# Side-chain recognition at the surface of a DUF4065 protein

A surface that mixes aromatic rings with small polar groups poses a double problem: a binder must cover the rings while offering partners to the hydroxyls and amides it shields from water. The site considered here, on a DUF4065 domain-containing protein from Clostridium, is of this kind, with tyrosines and tryptophan set among serines, asparagines and a glutamine.

Target sequence: MHNALDIAKYIINKCIELRRPVSNLQLQKILYYVQGEFMKNNDGEALFQDDIMAWQYGPVVPDVYYTFNGYSSSDITNYQGNVQIDQSERDVIDPVIISKSNLNAWTLVEQTHSEFPWRDTYNNGEKIITKEKMREFFCN

Starting minibinder, 67 residues: MKLTPKEREAASHALEFLVAQVASLERLKEAGKDSLSPEELARIQAKIDRYNRYFDEIYAILKKASQ

The two are predicted to dock like this:
């Protein structure tokens, strides 16, 4: 099981290779969907251990957000170095990265706002989007 | 009423900039909660509140334009 920062670095590198570098806010949403898709394909097991928080702006992993906040609204264009992600893991997450990196941050925010995990968490005044809510949404 | 693609792109960037600014200010407030004066903390909070209002206004424009 990874930390979210390593997965985020892999996502950044992949998006640069696709010639579609992403902003920090896009990165957060892709990270969220990558976790959800991995759970769907792995009996509800998480890809990374870090909690995903329900910010006003959708799902965010704060440690990752703060790591890349120096880019502000700009695309993250610097390669992050080698990240060791197993081929079986890449097979699951790469299609999510490819499909979601085409969407601007705002479209991704609206998608997450319309879905149970963020909506229920945020509307109830809770901070953490629990893995249980993510399993309920993505695995069913 | 609709926004052009360029206007929508600009608004999207403005929202992302505001998110980044609020996040930085929240970190500054937390880091200084034991060392900054109440007046300094209040000034930081006022900026946070103002930027969140700007976010809400731009967000409303984007939501209305997408209908």
């Amino acid at each position: 099981m990874h930390n979210a920062l390593d997965i985020a670095k892999y996502i950044i590198n992949k998006c640069i290779e696709l010639r579609r570098p992403v902003s920090n806010l896009q990165l957060q949403k892709i990270l969220y969907y990558v976790q959800g898709e991995f759970m769907k394909n792995n009996d509800g097991e998480a890809l990374f251990q870090d909690d995903i928080m329900a910010w006003q702006y959708g799902p965010v992993v704060p440690d990752v957000y703060y790591t890349f906040n120096g880019y502000s609204s700009s695309d993250i264009t610097n390669y992050q170095g080698n990240v060791q992600i197993d081929q079986s893991e890449r097979d699951v997450i790469d299609p999510v990265i490819i499909s979601k990196s085409n969407l601007n941050a705002w479209t991704l925010v609206e998608q997450t706002h319309s879905e149970f995990p963020w909506r229920d968490t945020y509307n109830n005044g809770e901070k953490i989007i629990t893995k249980e809510k993510m399993r309920e949404f993505f695995c069913n | 009423m609709k926004l052009t693609p360029k206007e929508r792109e600009a608004a999207s960037h403005a929202l992302e900039f505001l998110v980044a600014q609020v996040a930085s200010l929240e970190r500054l407030k937390e880091a200084g909660k034991d060392s900054l004066s109440p007046e300094e903390l209040a000034r930081i909070q006022a900026k946070i509140d103002r930027y969140n209002r700007y976010f809400d206004e731009i967000y409303a424009i984007l939501k209305k334009a997408s209908q």

All structures and changes in binding are computational predictions, not laboratory measurements. Each variant carries one substitution in the binder and is compared with its parent, the best design up to that point.

## The central face of helix 1

The binder meets the target with two helices. V19A shortens a valine on helix 1 that rests against target Y57 and Y65. With this substitution, the binder is predicted to grip the target less well. Alanine still touches Y57 but meets Y65 through a backbone hydrogen bond instead, and binder F55 loses target W106. The valine's methyl groups probably fill space that alanine leaves empty.

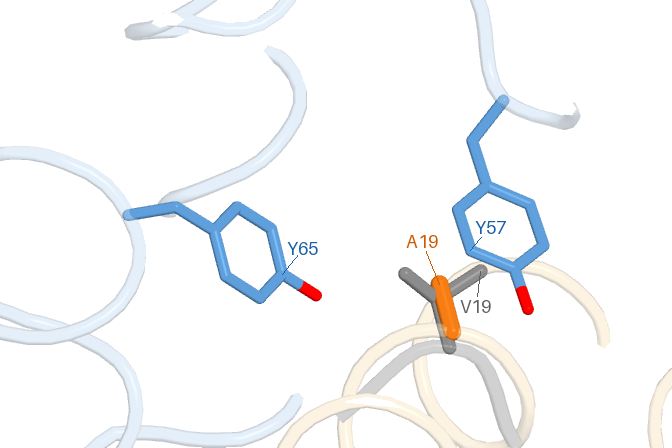
V19A beside target Y57 and Y65, with the old side chain gray, the new one orange and target residues blue. In every panel, a dashed line is a polar contact in that particular model; some don't hold up in repeat predictions, and the text doesn't count them.

V19P replaces the same valine, against target Y57 and Y65, with proline. Here, modelled binding suffers. The binder adopts a different pose, with the proline against target W55 and Y65. Proline lacks the amide hydrogen needed within a helix, so a distorted backbone may be responsible.

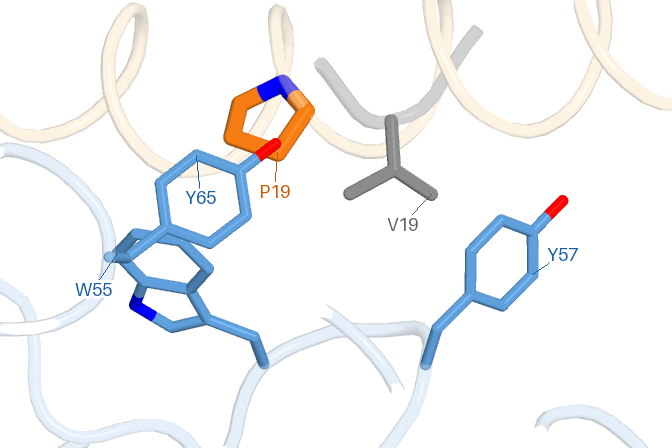
V19P with target W55, Y57 and Y65.

E16D removes a methylene from a glutamate that hydrogen-bonds to target S23 and lies against target L25 and S73. Relative to the parent, it lowers predicted affinity. Aspartate keeps these partners, and binder Y59 gains target H113, so the contacts do not explain the decline.

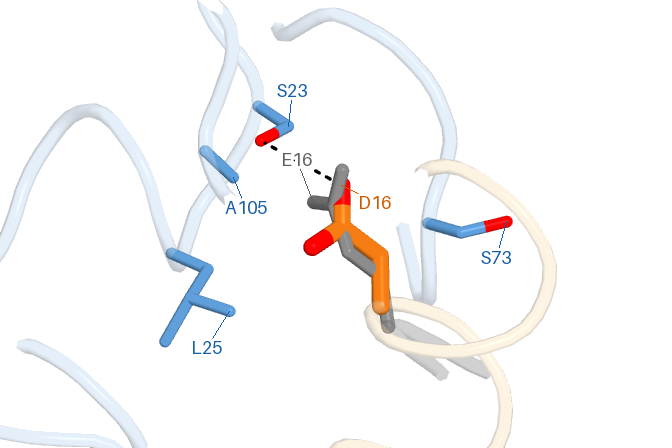
E16D with target S23, L25, S73 and A105.

E16S puts a small, neutral side chain in place of that glutamate, beside target S23, L25 and S73. It greatly weakens computed binding. No reliable pose emerges, so new contacts cannot be assigned, but the loss of both reach and charge is a plausible cause.

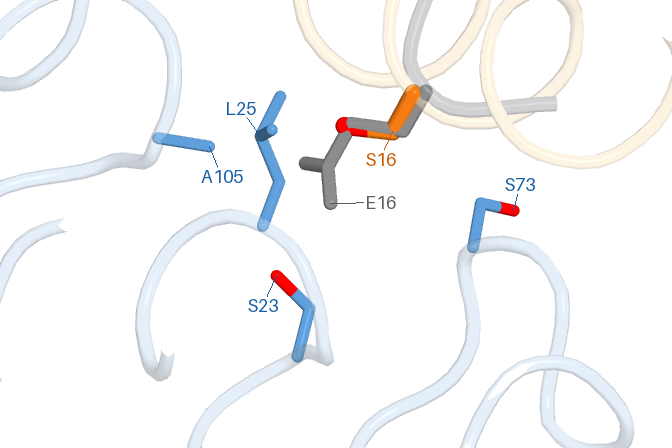
E16S with target S23, L25, S73 and A105.

A20L enlarges an alanine that touches target S72 and makes backbone hydrogen bonds to target Y65 and N69. Following this substitution, the modelled complex shows impaired binding. Leucine keeps Y65 and S72 but only leans on N69, which loses its hydrogen bonds to both this position and binder S24. Although binder S12 gains a bond to target W106, nonpolar bulk seems to disrupt the polar network around N69.

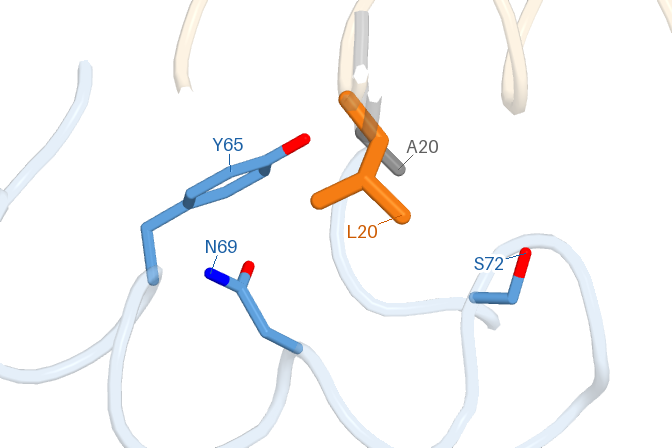
A20L with target Y65, N69 and S72.

## Polar contacts on both helices

N52F introduces a phenyl ring on helix 2, where asparagine hydrogen-bonds to target Y57. With N52F, the binder is expected to hold the target far less well. The variant cannot be placed with confidence. Phenylalanine cannot supply the asparagine's hydrogen bond and may also crowd the target loop.

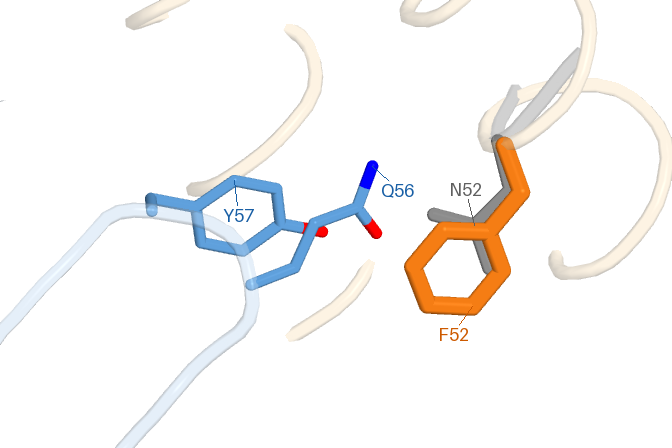
N52F laid onto the parent's pose, with target Q56 and Y57.

A20S adds a hydroxyl to the helix 1 alanine that meets target Y65, N69 and S72. In this case, predicted binding improves. Serine preserves the alanine's contacts and adds a side-chain hydrogen bond to N69. Binder S12 also bonds to target W106, but it did so in A20L too, making the fit of a small polar group beside N69 the likelier explanation. The A20S design becomes the parent.

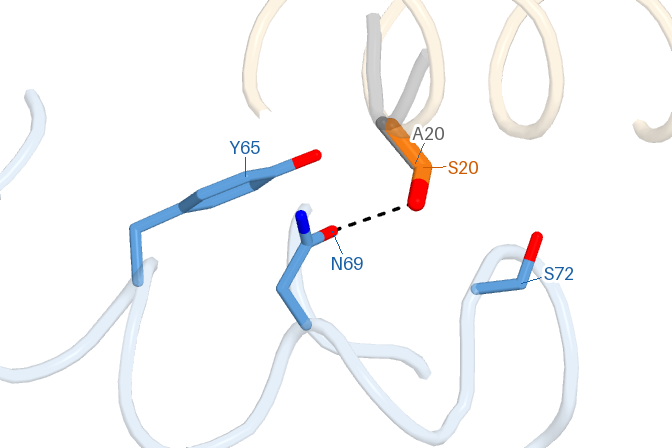
A20S with target Y65, N69 and S72.

## Helix 1 near the target's serines and tryptophan

V19A is now made in the A20S background, where the valine contacts target Y57 and W106. Against this parent, it sharply lowers computed affinity. Alanine retains only Y57, and binder S12 and E16 also lose W106. As before, the valine appears to supply packing that helps seat other binder residues against this tryptophan.

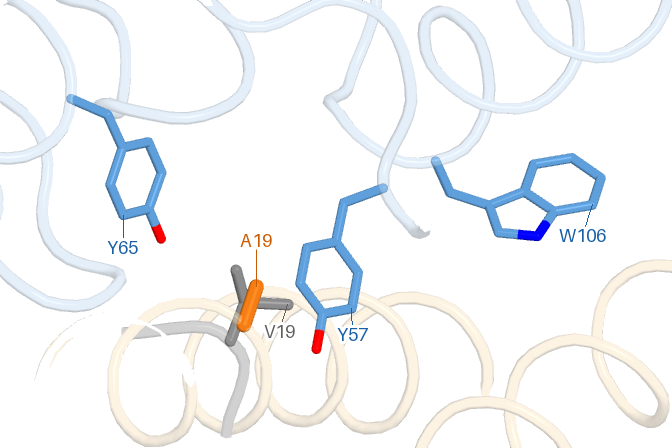
V19A with target Y57, Y65 and W106.

F17L exchanges a ring that only grazes target S72 and S73 for a branched aliphatic group. It weakens predicted binding. Leucine settles against S73, while binder S12 loses its hydrogen bond to target W106. The effect may therefore be indirect, through the seating of the helix.

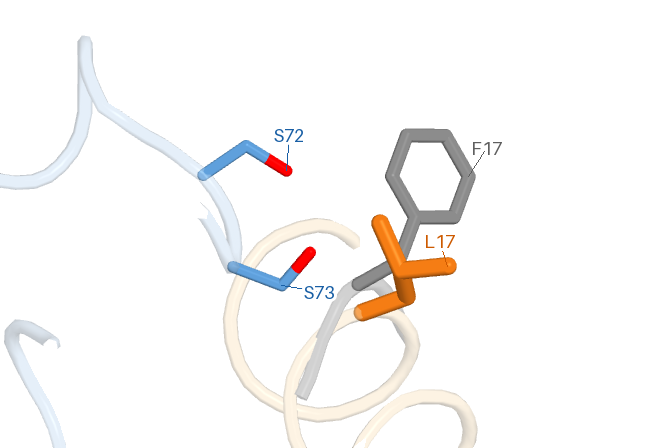
F17L with target S72 and S73.

E16D shortens a glutamate that, in this parent, bonds to target S23 and touches target L25, S73, A105 and W106. After the substitution, the complex shows greatly impaired binding in the prediction. Aspartate keeps S23, L25 and S73 but misses A105 and W106. Binder S12 also loses its bond to W106, although binder Y59 gains target H113. Since the charge is conserved, side-chain length seems to matter.

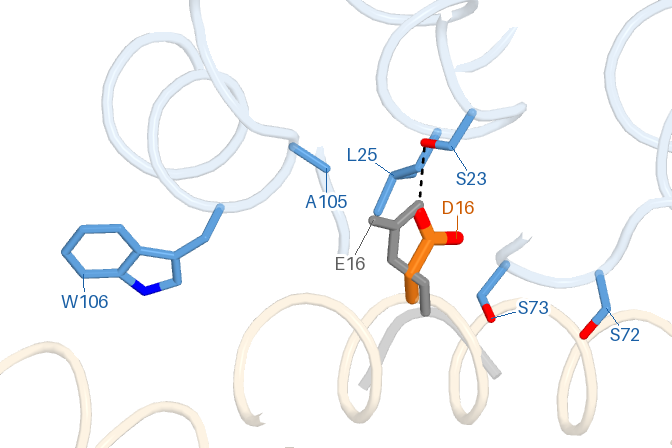
E16D with target S23, L25, S72, S73, A105 and W106.

H13T replaces a histidine that hydrogen-bonds to target S73. With threonine here, the binder's predicted grip is weaker. The new residue scarcely reaches S73, suggesting that its hydroxyl sits too close to the backbone to stand in for the imidazole.

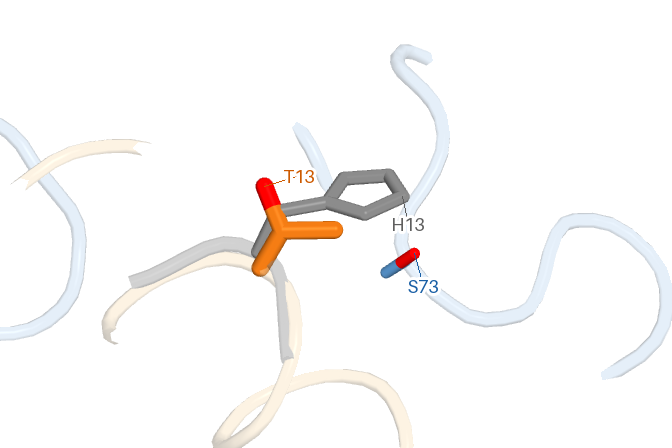
H13T with target S73.

F17Y adds a hydroxyl to the ring that skims target S72 and S73. Modelled binding is essentially unaffected. Tyrosine makes the same marginal contacts, its hydroxyl apparently finding no partner, and the parent keeps phenylalanine.

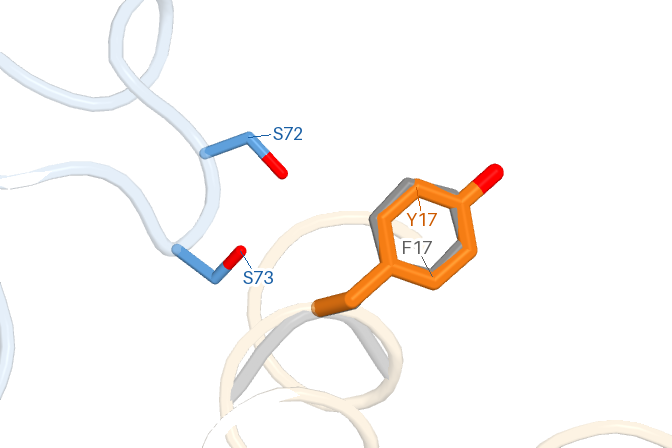
F17Y with target S72 and S73.

E16P substitutes proline for the glutamate that spans target S23, L25, S73, A105 and W106. Compared with the parent, it lowers expected affinity substantially. Proline retains only L25 and S73, and binder S12 and F55 lose W106. New contacts from binder V19, S20 and A23 do not compensate. The missing bond to S23 and strain in the helix probably both contribute.

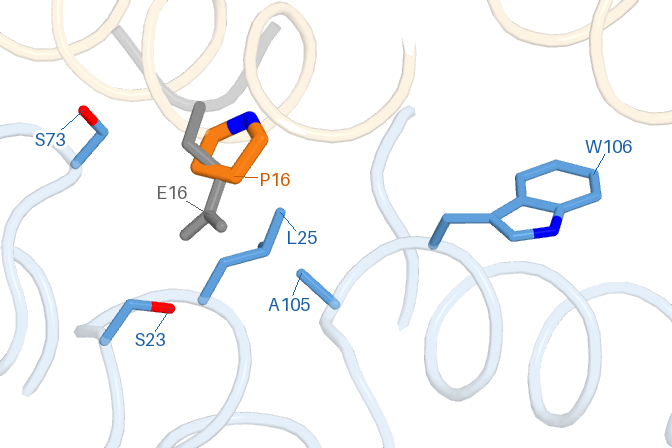
E16P with target S23, L25, S73, A105 and W106.

E16N offers a shorter, neutral amide in place of the glutamate bonded to target S23. It severely weakens predicted binding, and the binder's placement is too uncertain to interpret. Together, the substitutions at this position suggest a need for both glutamate's length and its carboxylate.

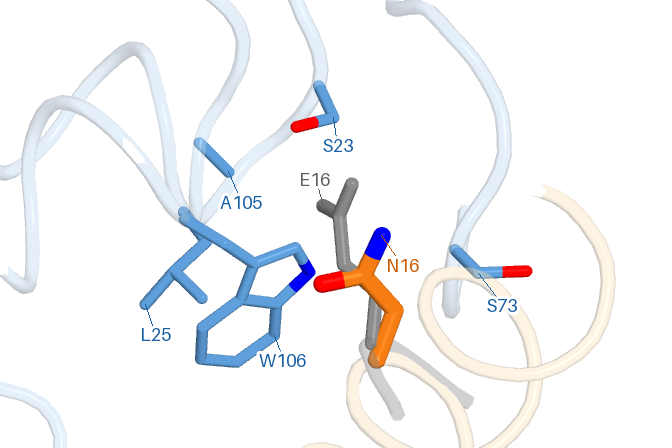
E16N with target S23, L25, S73, A105 and W106.

## Packing around the target's tyrosines

F55W enlarges the helix 2 ring that lies against target Y57 and W106. Following this substitution, the computed complex shows improved binding. The indole keeps Y57 and trades W106 for target Q56, V109 and H113. Binder V19 gains target L25, binder A23 gains target Y66, and binder N52 adds a backbone hydrogen bond to Q56. This broader packing apparently outweighs the loosening at W106, which loses its hydrogen bonds to binder S12 and its contact with binder E16. A20S/F55W becomes the parent.

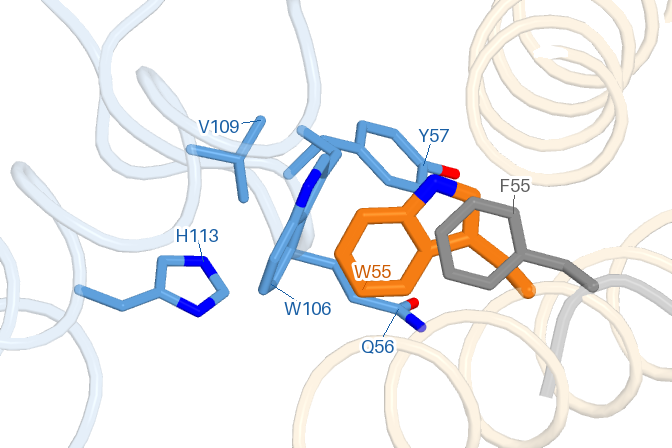
F55W with target Q56, Y57, W106, V109 and H113.

V22W places an indole on helix 1, where valine only brushes target Y57. With it, the binder is predicted to hold the target less well. The tryptophan lies against target W55 and Y57, and binder S12 bonds to the backbone of target W106. These added contacts leave the decline unexplained.

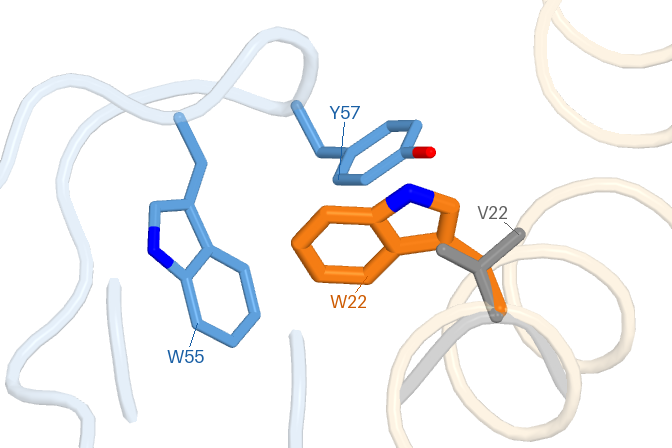
V22W with target W55 and Y57.

A23G removes a methyl group that rests on target Y65 and Y66. Here, predicted binding suffers greatly. Glycine makes only glancing contact with target Y66 and N69. Binder V19 loses target L25 and binder S20 loses its side-chain bond to N69, though they gain hydrogen bonds to target Y65 and S72, respectively. The methyl probably both fits against the tyrosines and steadies the helix.

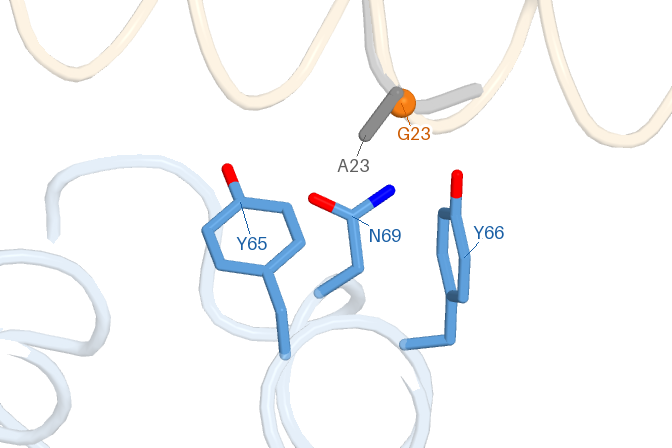
A23G with target Y65, Y66 and N69.

## The interface as a whole

The best design overall is A20S/F55W, which has a confidently modelled interface and is predicted to bind far better than the starting design.

Its sequence: MKLTPKEREAASHALEFLVSQVASLERLKEAGKDSLSPEELARIQAKIDRYNRYWDEIYAILKKASQ

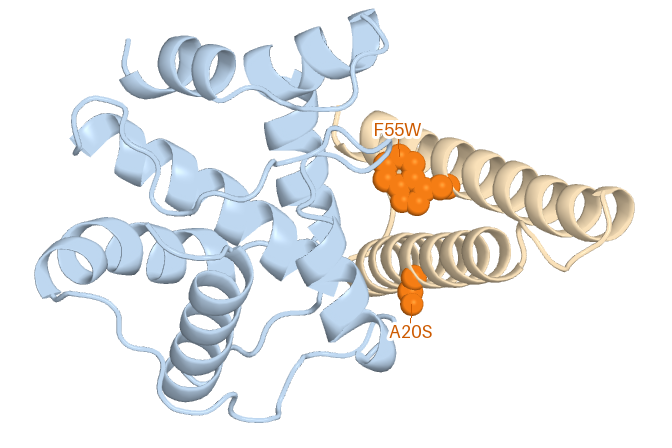
The whole final complex, with the target pale blue, the binder pale orange and side chains that differ from the start as orange spheres.

On binder helix 1, the predictions favor glutamate at 16 to reach target S23 and its nonpolar neighbours, and histidine at 13 to bond with target S73. They favor valine at 19 and alanine at 23 against the target's tyrosines, a small hydrogen-bonding serine at 20 beside target N69, and an aromatic ring at 17. On helix 2, they favor asparagine at 52 for target Y57 and tryptophan at 55 to extend toward target V109 and H113. Binder S24, R27, D56, Y59 and L62 also line the interface, but their preferences are untested.

The predictions disfavor shortening binder positions 13, 16, 19 or 23, introducing proline or glycine into the central face of helix 1, and placing large hydrophobic groups at 20, 22 or 52.